# Side-chain edits at a nanobody interface with nucleoside 2-deoxyribosyltransferase

The target was nucleoside 2-deoxyribosyltransferase, an enzyme that moves deoxyribose between nucleobases. The site, mostly loops with adjoining helices, mixed acidic and aromatic residues. All structures and effects described here came from computation, not from experiment.

Target sequence: MQKKIYIAGQFEYADDISSKMRELEKRGFLITHDWTKFESYQDDCVKMGKSAELDIDGVKNAEILICVMTDGEYEYRGTFTEIGCALGLGKKIIIINNNNNRESFCMTNCFYHHPAIIHVDSWEECLKLPCIFK

Starting nanobody: DVQLVESGGGVVQPGGSLRLSCVASGYISGKYAVGWYRQAPGKEREKVAHISSGDSPYYADSAKGRFTISRDESKNTVYLQMNSLRPEDTAAYYCRAIFSRYRTFYWGQGTLVTVSS

Backbone model:
């Protein structure tokens, strides 16, 4: 049975996140939507809206949402929108944050602390979770 | 739109230092991230360092402890200070600006760094 994963994260790190998607594919997972494939919005709210549709469809189709939150100065507004969607649908949610301290800005968002979320400190630890490893 | 011009490359002996500059010009409508990449002949381009739009630095393992990325917002310039250079650092170095607002990327033309005795 091929488990379906959506990976969320900061666009500025899209190349690093694309590598993570490829690694999961090699391990037999299906990536439900690859938002790291470049597409410029450039003055086009219709393109922004289409991107939002695809991202949310990706979350809806996934069994597991993995959130890469490794920039302590970033708000992760889009990622938290996707987390809200996943929480509402009862999806499994993993947050990766190697800056897991009170100074990390994403930790000031109350949804970060939702009790249903699984927290790990690294990508390597994420890969060892029973929901991923098996 | 946005143009990036790298400078500061050259020939240097092992153990030497160079400071690369990436100057952004044109219409700059907000904060942006800058990555430094390098490509040696016959190899894939690899990220060396990155400074986020919030000024958070990142370094590849090959660069940690030797390279420092910084930004001068008043000059729209990002620097890569490269110390303790090794022959394996020889490559063309490129900067890339990343604007999340419209998901756009701009590449510079590259600057050549040669480390040889």
């Amino acid at each position: 049975m091929q488990k379906k994963i959506y990976i969320a994260g900061q666009f500025e790190y899209a190349d690093d996140i694309s590598s993570k998607m490829r690694e999961l594919e090699k391990r037999g997972f299906l990536i439900t939507h690859d938002w790291t494939k470049f597409e410029s919005y450039q003055d086009d709210c219709v393109k922004m809206g289409k991107s939002a549709e695809l991202d949310i469809d990706g979350v809806k189709n996934a069994e597991i949402l993995i959130c890469v939150m490794t920039d302590g100065e970033y708000e992760y507004r889009g990622t938290f929108t996707e987390i809200g969607c996943a929480l509402g649908l009862g999806k499994k949610i993993i947050i990766i944050n190697n800056n897991n301290n009170r100074e990390s800005f994403c930790m000031t968002n109350c949804f970060y602390h939702h009790p249903a979320i699984i927290h790990v400190d690294s990508w390597e630890e994420c890969l060892k979770l029973p929901c991923i490893f098996k | 739109d946005v143009q990036l011009v790298e400078s500061g490359g050259g020939v240097v002996q092992p153990g030497g230092s160079l400071r690369l500059s990436c100057v952004a010009s044109g219409y700059i409508s907000g904060k942006y991230a800058v990555g430094w990449y390098r490509q040696a002949p016959g190899k894939e381009r690899e990220k060396v360092a990155h400074i986020s739009s919030g000024d958070s630095p990142y370094y590849a393992d090959s660069a940690k402890g030797r390279f420092t990325i910084s930004r001068d917002e008043s000059k729209n310039t990002v620097y890569l200070q490269m110390n303790s250079l090794r022959p394996e650092d020889t490559a063309a170095y490129y900067c890339r600006a990343i604007f999340s607002r419209y998901r756009t990327f701009y590449w510079g033309q590259g600057t050549l760094v040669t480390v040889s005795s």

Numbering runs sequentially along each chain, not by an antibody scheme. Edits always refer to the binder, and each design was made from and compared with the best design so far.

## Design 1

With S52P in CDR2 and Y102F and R103K in CDR3, predicted binding was weaker, and no reliable pose emerged. S52 had hydrogen-bonded to target D71, which proline cannot do. Y102 had met target S40 and Y41 through its backbone, while R103 had rested on target F11 and Y41, hydrogen-bonding to the latter. No single edit could be blamed.

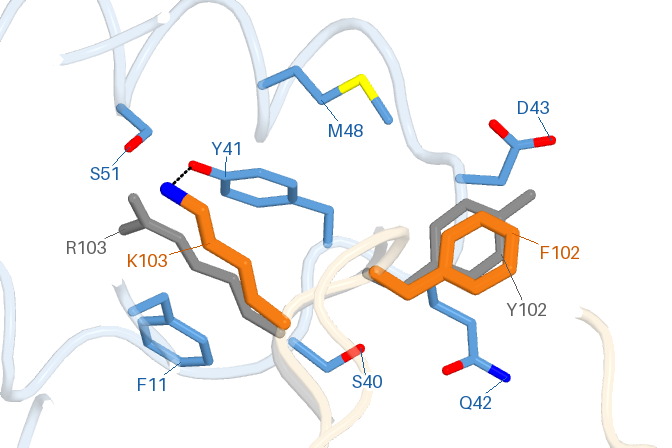
R103K and Y102F near target F11, Y41 and D43, with old side chains gray, new ones orange and target residues blue. Only one of the repeated predictions is pictured each time, with dashes for its possible hydrogen bonds; a bond that most other predictions lack is treated as absent in the text.

## Design 2

S53D, Y102W and F105L decreased predicted affinity, leaving the binder's placement uncertain. S53 in CDR2 had hydrogen-bonded to target E12, so aspartate there may have been repelled. The CDR3 edits enlarged the ring beside target D43 and removed the one against target F11 and F38.

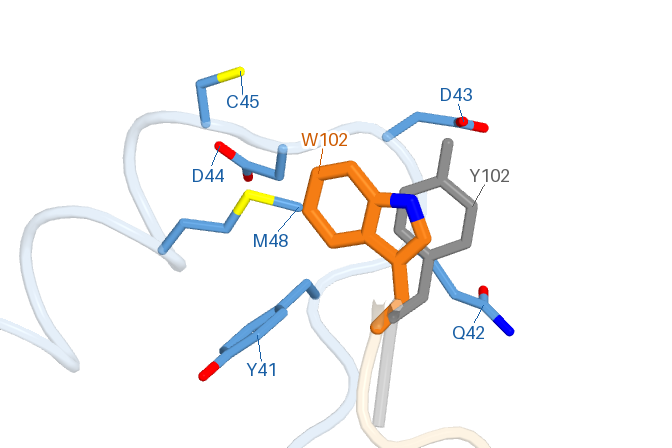
Y102W, overlaid on the earlier design's pose, near target Y41, D43 and M48.

## Design 3

S56A, Y102K and Y106I left predicted binding essentially unchanged and were not kept. In CDR2, A56 lost serine's hydrogen bond to target D71. K102 retained the backbone bonds and formed a salt bridge with target D43, as did binder R101, perhaps compensating. Position 106 made no lasting contact either way.

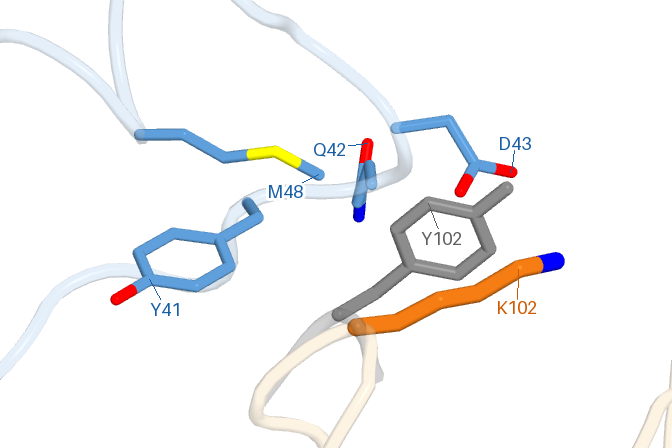
Y102K near target Q42 and D43.

## Design 4

Predicted binding weakened with the CDR3 edits R96G, R101E and F105W, and the complex could not be modelled reliably. Glycine removed a salt bridge to target D15, and tryptophan added bulk where F105 had met target F11 and F38. R101 had only grazed the target, but glutamate may have suited this acidic surface poorly.

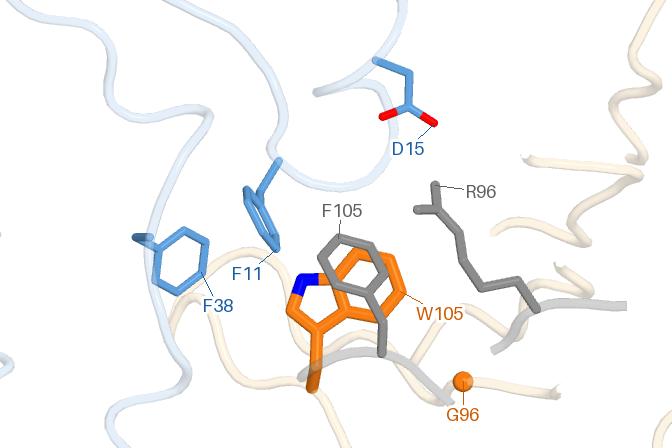
F105W and R96G near target F11, D15 and F38.

## Design 5

G54T, S100A and F105Q increased predicted affinity and were carried forward. G54 in CDR2 had made no stable contact, whereas threonine hydrogen-bonded to target D71 and lay against E73 and Y74. In CDR3, A100 settled onto target F11, which serine had only brushed, while Q105 gave up most of phenylalanine's packing. The new contacts plausibly outweighed that loss.

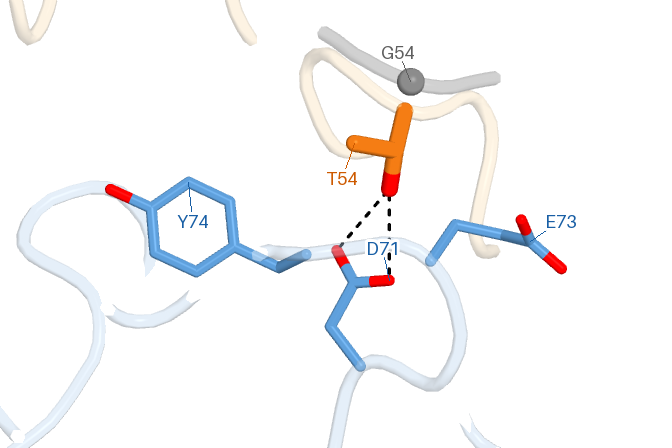
G54T beside target D71, E73 and Y74.

## Design 6

Y102L alone strengthened predicted binding and was retained. Leucine kept the backbone bonds to target S40 and Y41 and the packing on D43. It lost tyrosine's hydrogen bond to target D43 and its contacts with Q42 and M48, and framework K47 lost a salt bridge to target D15. The contacts did not explain the gain.

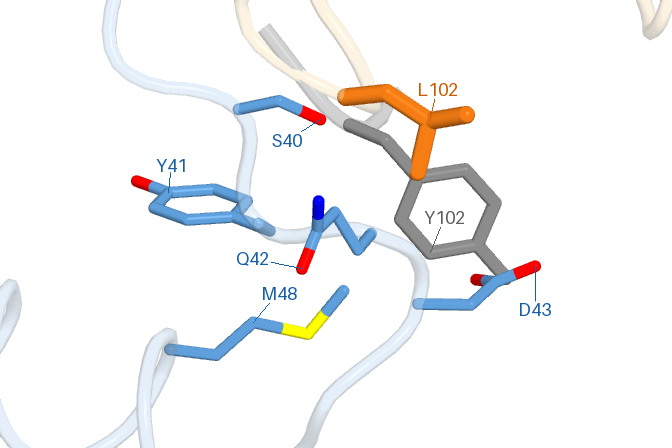
Y102L near target S40, Y41 and D43.

## Design 7

The CDR3 edits A100N, R103N and T104I sharply decreased predicted affinity, with no dependable pose. A100 and R103 had both lain against target F11, and T104 against target S40. Asparagine was perhaps too polar at 100 and too short at 103 to replace arginine's contacts with target Y41.

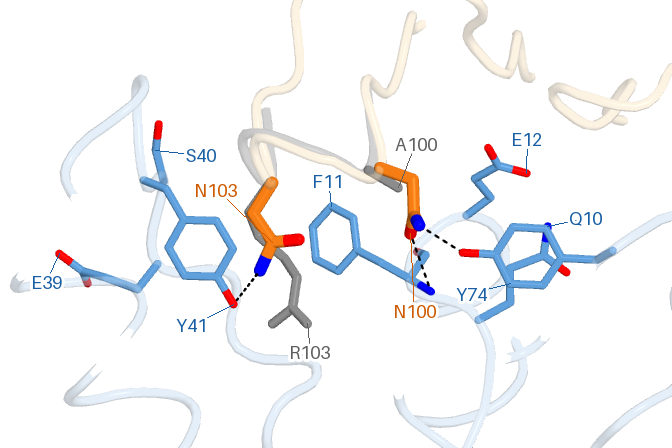
R103N and A100N near target F11 and Y41.

## Design 8

H50W, S53Y and I98Y made predicted binding much weaker, and the binder's position was unresolved. H50 in CDR2 had touched target Y13, S53 had bonded to target E12, and I98 in CDR3 had fitted against target F11, E12 and F38. Larger rings probably crowded these close contacts.

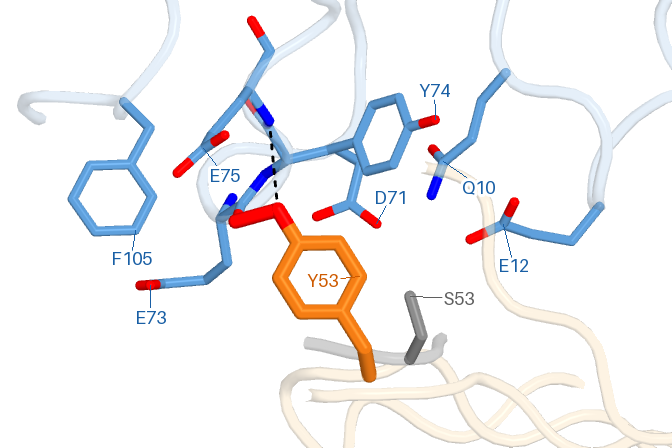
S53Y near target E12, D71 and Y74.

## Design 9

Predicted affinity increased with S56L, Y58D and R101A, which all entered the best design so far. L56 traded a hydrogen bond to target D71 for packing against it, and binder T54 also gained packing there. A101, like arginine, only skimmed target Y41 and M48. D58 in CDR2 placed a negative charge near target D16, where tyrosine had made no stable contact, so the gain may have come despite it.

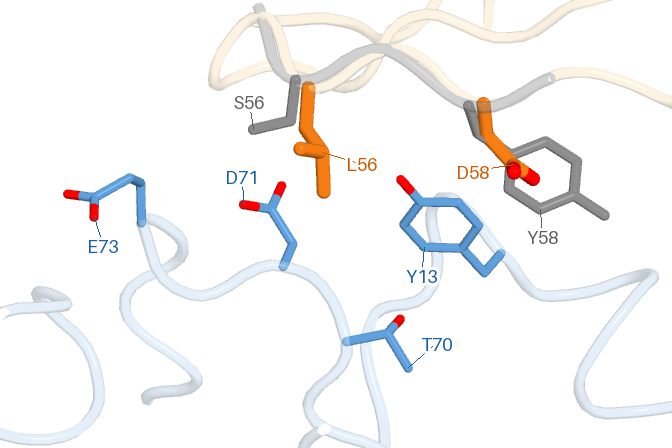
S56L and Y58D near target Y13 and D71.

## Design 10

S52Y, L102W and R103L greatly weakened predicted binding. The pose shifted, and binder positions 52 and 54 both lost their hydrogen bonds to target D71, with Y52 lying on target E12 and Y13. W102 reached target C45 and M48. L103 still covered target F11 and Y41 but could not reproduce arginine's hydrogen bonds to the W35 backbone and Y41. The added packing apparently did not compensate.

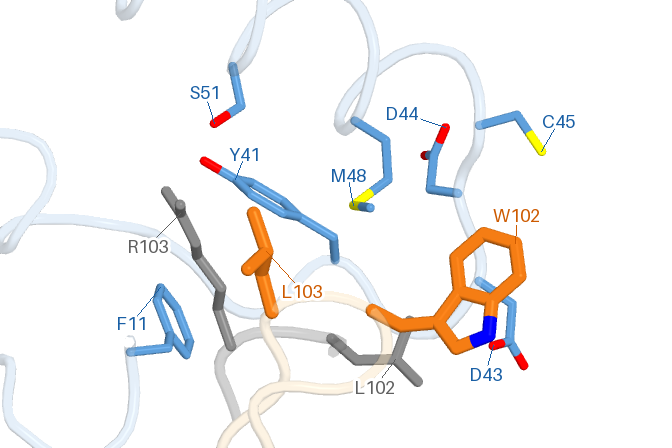
R103L and L102W near target F11, Y41 and M48.

## Design 11

L56A, L102Y and Q105F caused a large decrease in predicted affinity. The restored rings regained contacts, Y102 with target Q42 and D43 and F105 with target F11. However, A56 scarcely reached target D71, binder T54 stopped packing there, and binder R96 and I98 left target F38. The result was consistent with Design 6 favoring leucine at 102.

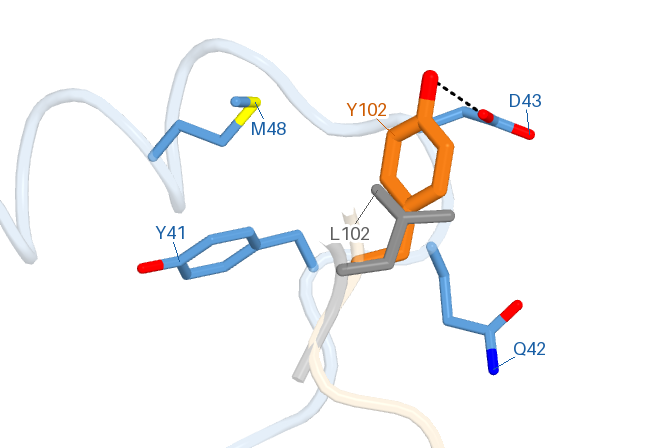
L102Y near target Q42 and D43.

## Design 12

With S53P, L56P and R103K, predicted binding was far weaker and no credible pose was found. Proline lacks the hydrogen-bond donors that S53 could offer target E12, and two prolines may have distorted CDR2 where L56 had met target D71. Lysine kept the charge at 103 but not arginine's flat group of multiple donors.

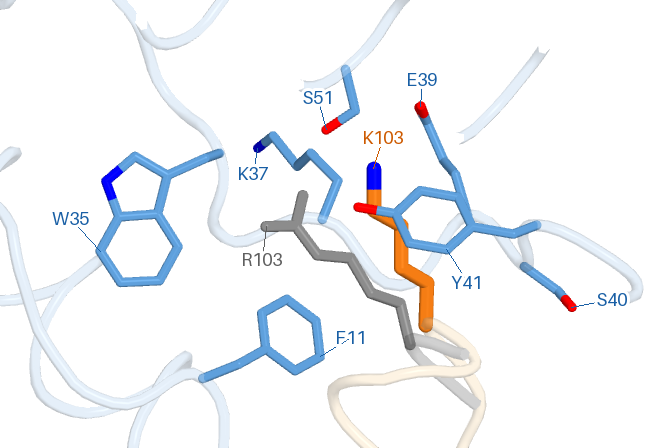
R103K, overlaid on the earlier design's pose, near target F11, W35 and Y41.

## Design 13

T54P alone decreased predicted affinity steeply and left the pose uncertain. Threonine had bonded to target D71 and packed against D71, E73 and Y74. Since glycine had supported a pose without these contacts, proline's rigid ring probably also disturbed the loop.

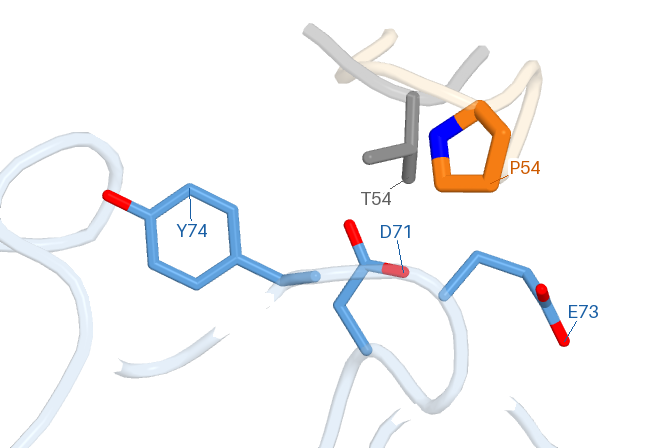
T54P, overlaid on the earlier design's pose, near target D71, E73 and Y74.

## Design 14

A33K, A101Y and Q105V weakened predicted binding severely, yielding no trustworthy complex. A33 in CDR1 had sat against target E12, perhaps leaving no room for lysine despite its complementary charge. Tyrosine added bulk near target Y41 and M48, and valine shortened the side chain that by then packed on target F38.

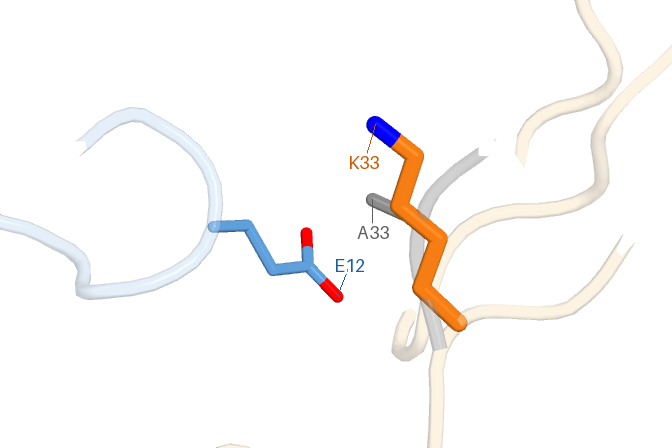
A33K beside target E12.

## Design 15

Predicted affinity fell substantially with T54A, R96K and L102F. A54 touched only target E73, and neither it nor binder S52 bonded to target D71. K96 kept the salt bridge to target D15 but lost contact with F38, as did binder I98, while binder R103 lost its bond to target W35. F102 packed more widely, from target Y41 to M48, apparently without offsetting these losses.

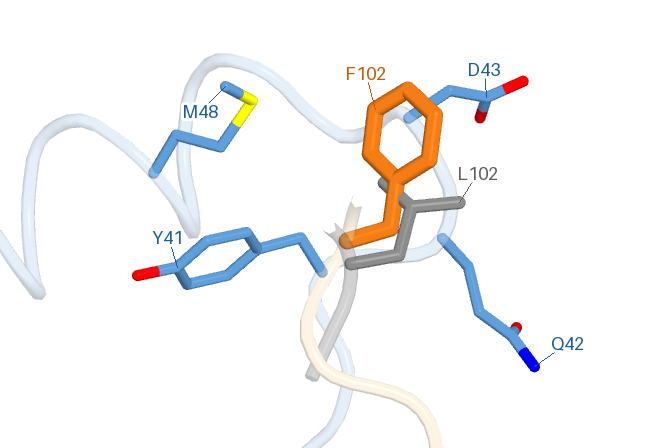
L102F near target Y41, Q42 and M48.

## Design 16

H50M, S52D and R96Q made little difference to predicted binding and were not adopted. M50 packed on target Y13 as histidine had. D52 exchanged the bond to target D71 for one to Y13, despite sitting near acidic E12 and D71. Q96 lost the salt bridge to target D15, but framework Y37 gained a hydrogen bond there, possibly compensating.

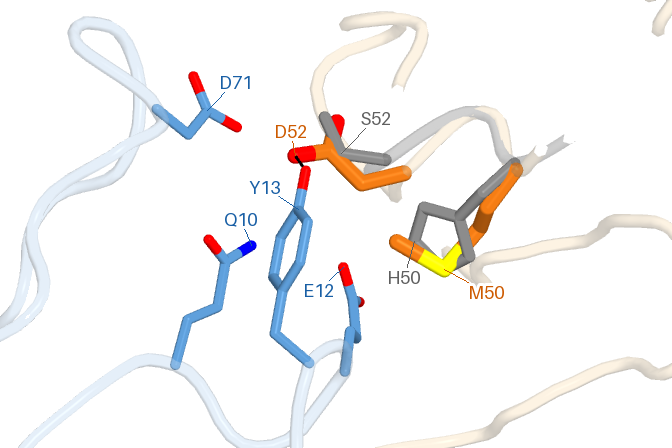
S52D and H50M near target E12, Y13 and D71.

## The resulting binder and what the target favors

Design 9 was the best overall, carrying G54T, S56L, Y58D, S100A, R101A, Y102L and F105Q. Its interface was modelled with confidence, and its predicted binding was much stronger than that of the starting nanobody.

Final sequence: DVQLVESGGGVVQPGGSLRLSCVASGYISGKYAVGWYRQAPGKEREKVAHISSTDLPDYADSAKGRFTISRDESKNTVYLQMNSLRPEDTAAYYCRAIFAALRTQYWGQGTLVTVSS

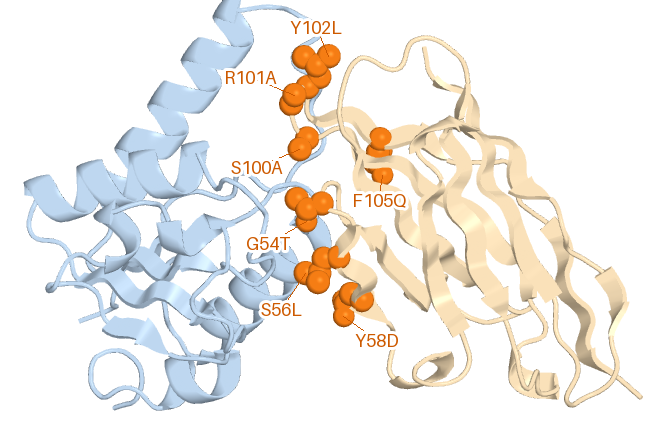
The final complex, with the target pale blue, the binder pale orange and side chains that differ from the start as orange spheres.

The predictions favored small hydroxyl side chains in CDR2, with S53 bonding to target E12 and T54 to target D71, and L56 packing alongside. In CDR3, they favored aliphatic I98 and A100 against target F11, leucine at 102 with its backbone paired to target Y41, and arginine at 103. Every design that replaced S53 or R103 had weaker predicted binding, although each carried other edits. The contacts of S52 with target D71 and R96 with target D15 appeared more replaceable.

The predictions disfavored proline in CDR2, bulky residues near target E12 and aromatic rings at 102. Only leucine over tyrosine at 102 and threonine over proline at 54 were shown by single edits, so the other preferences remain inferences.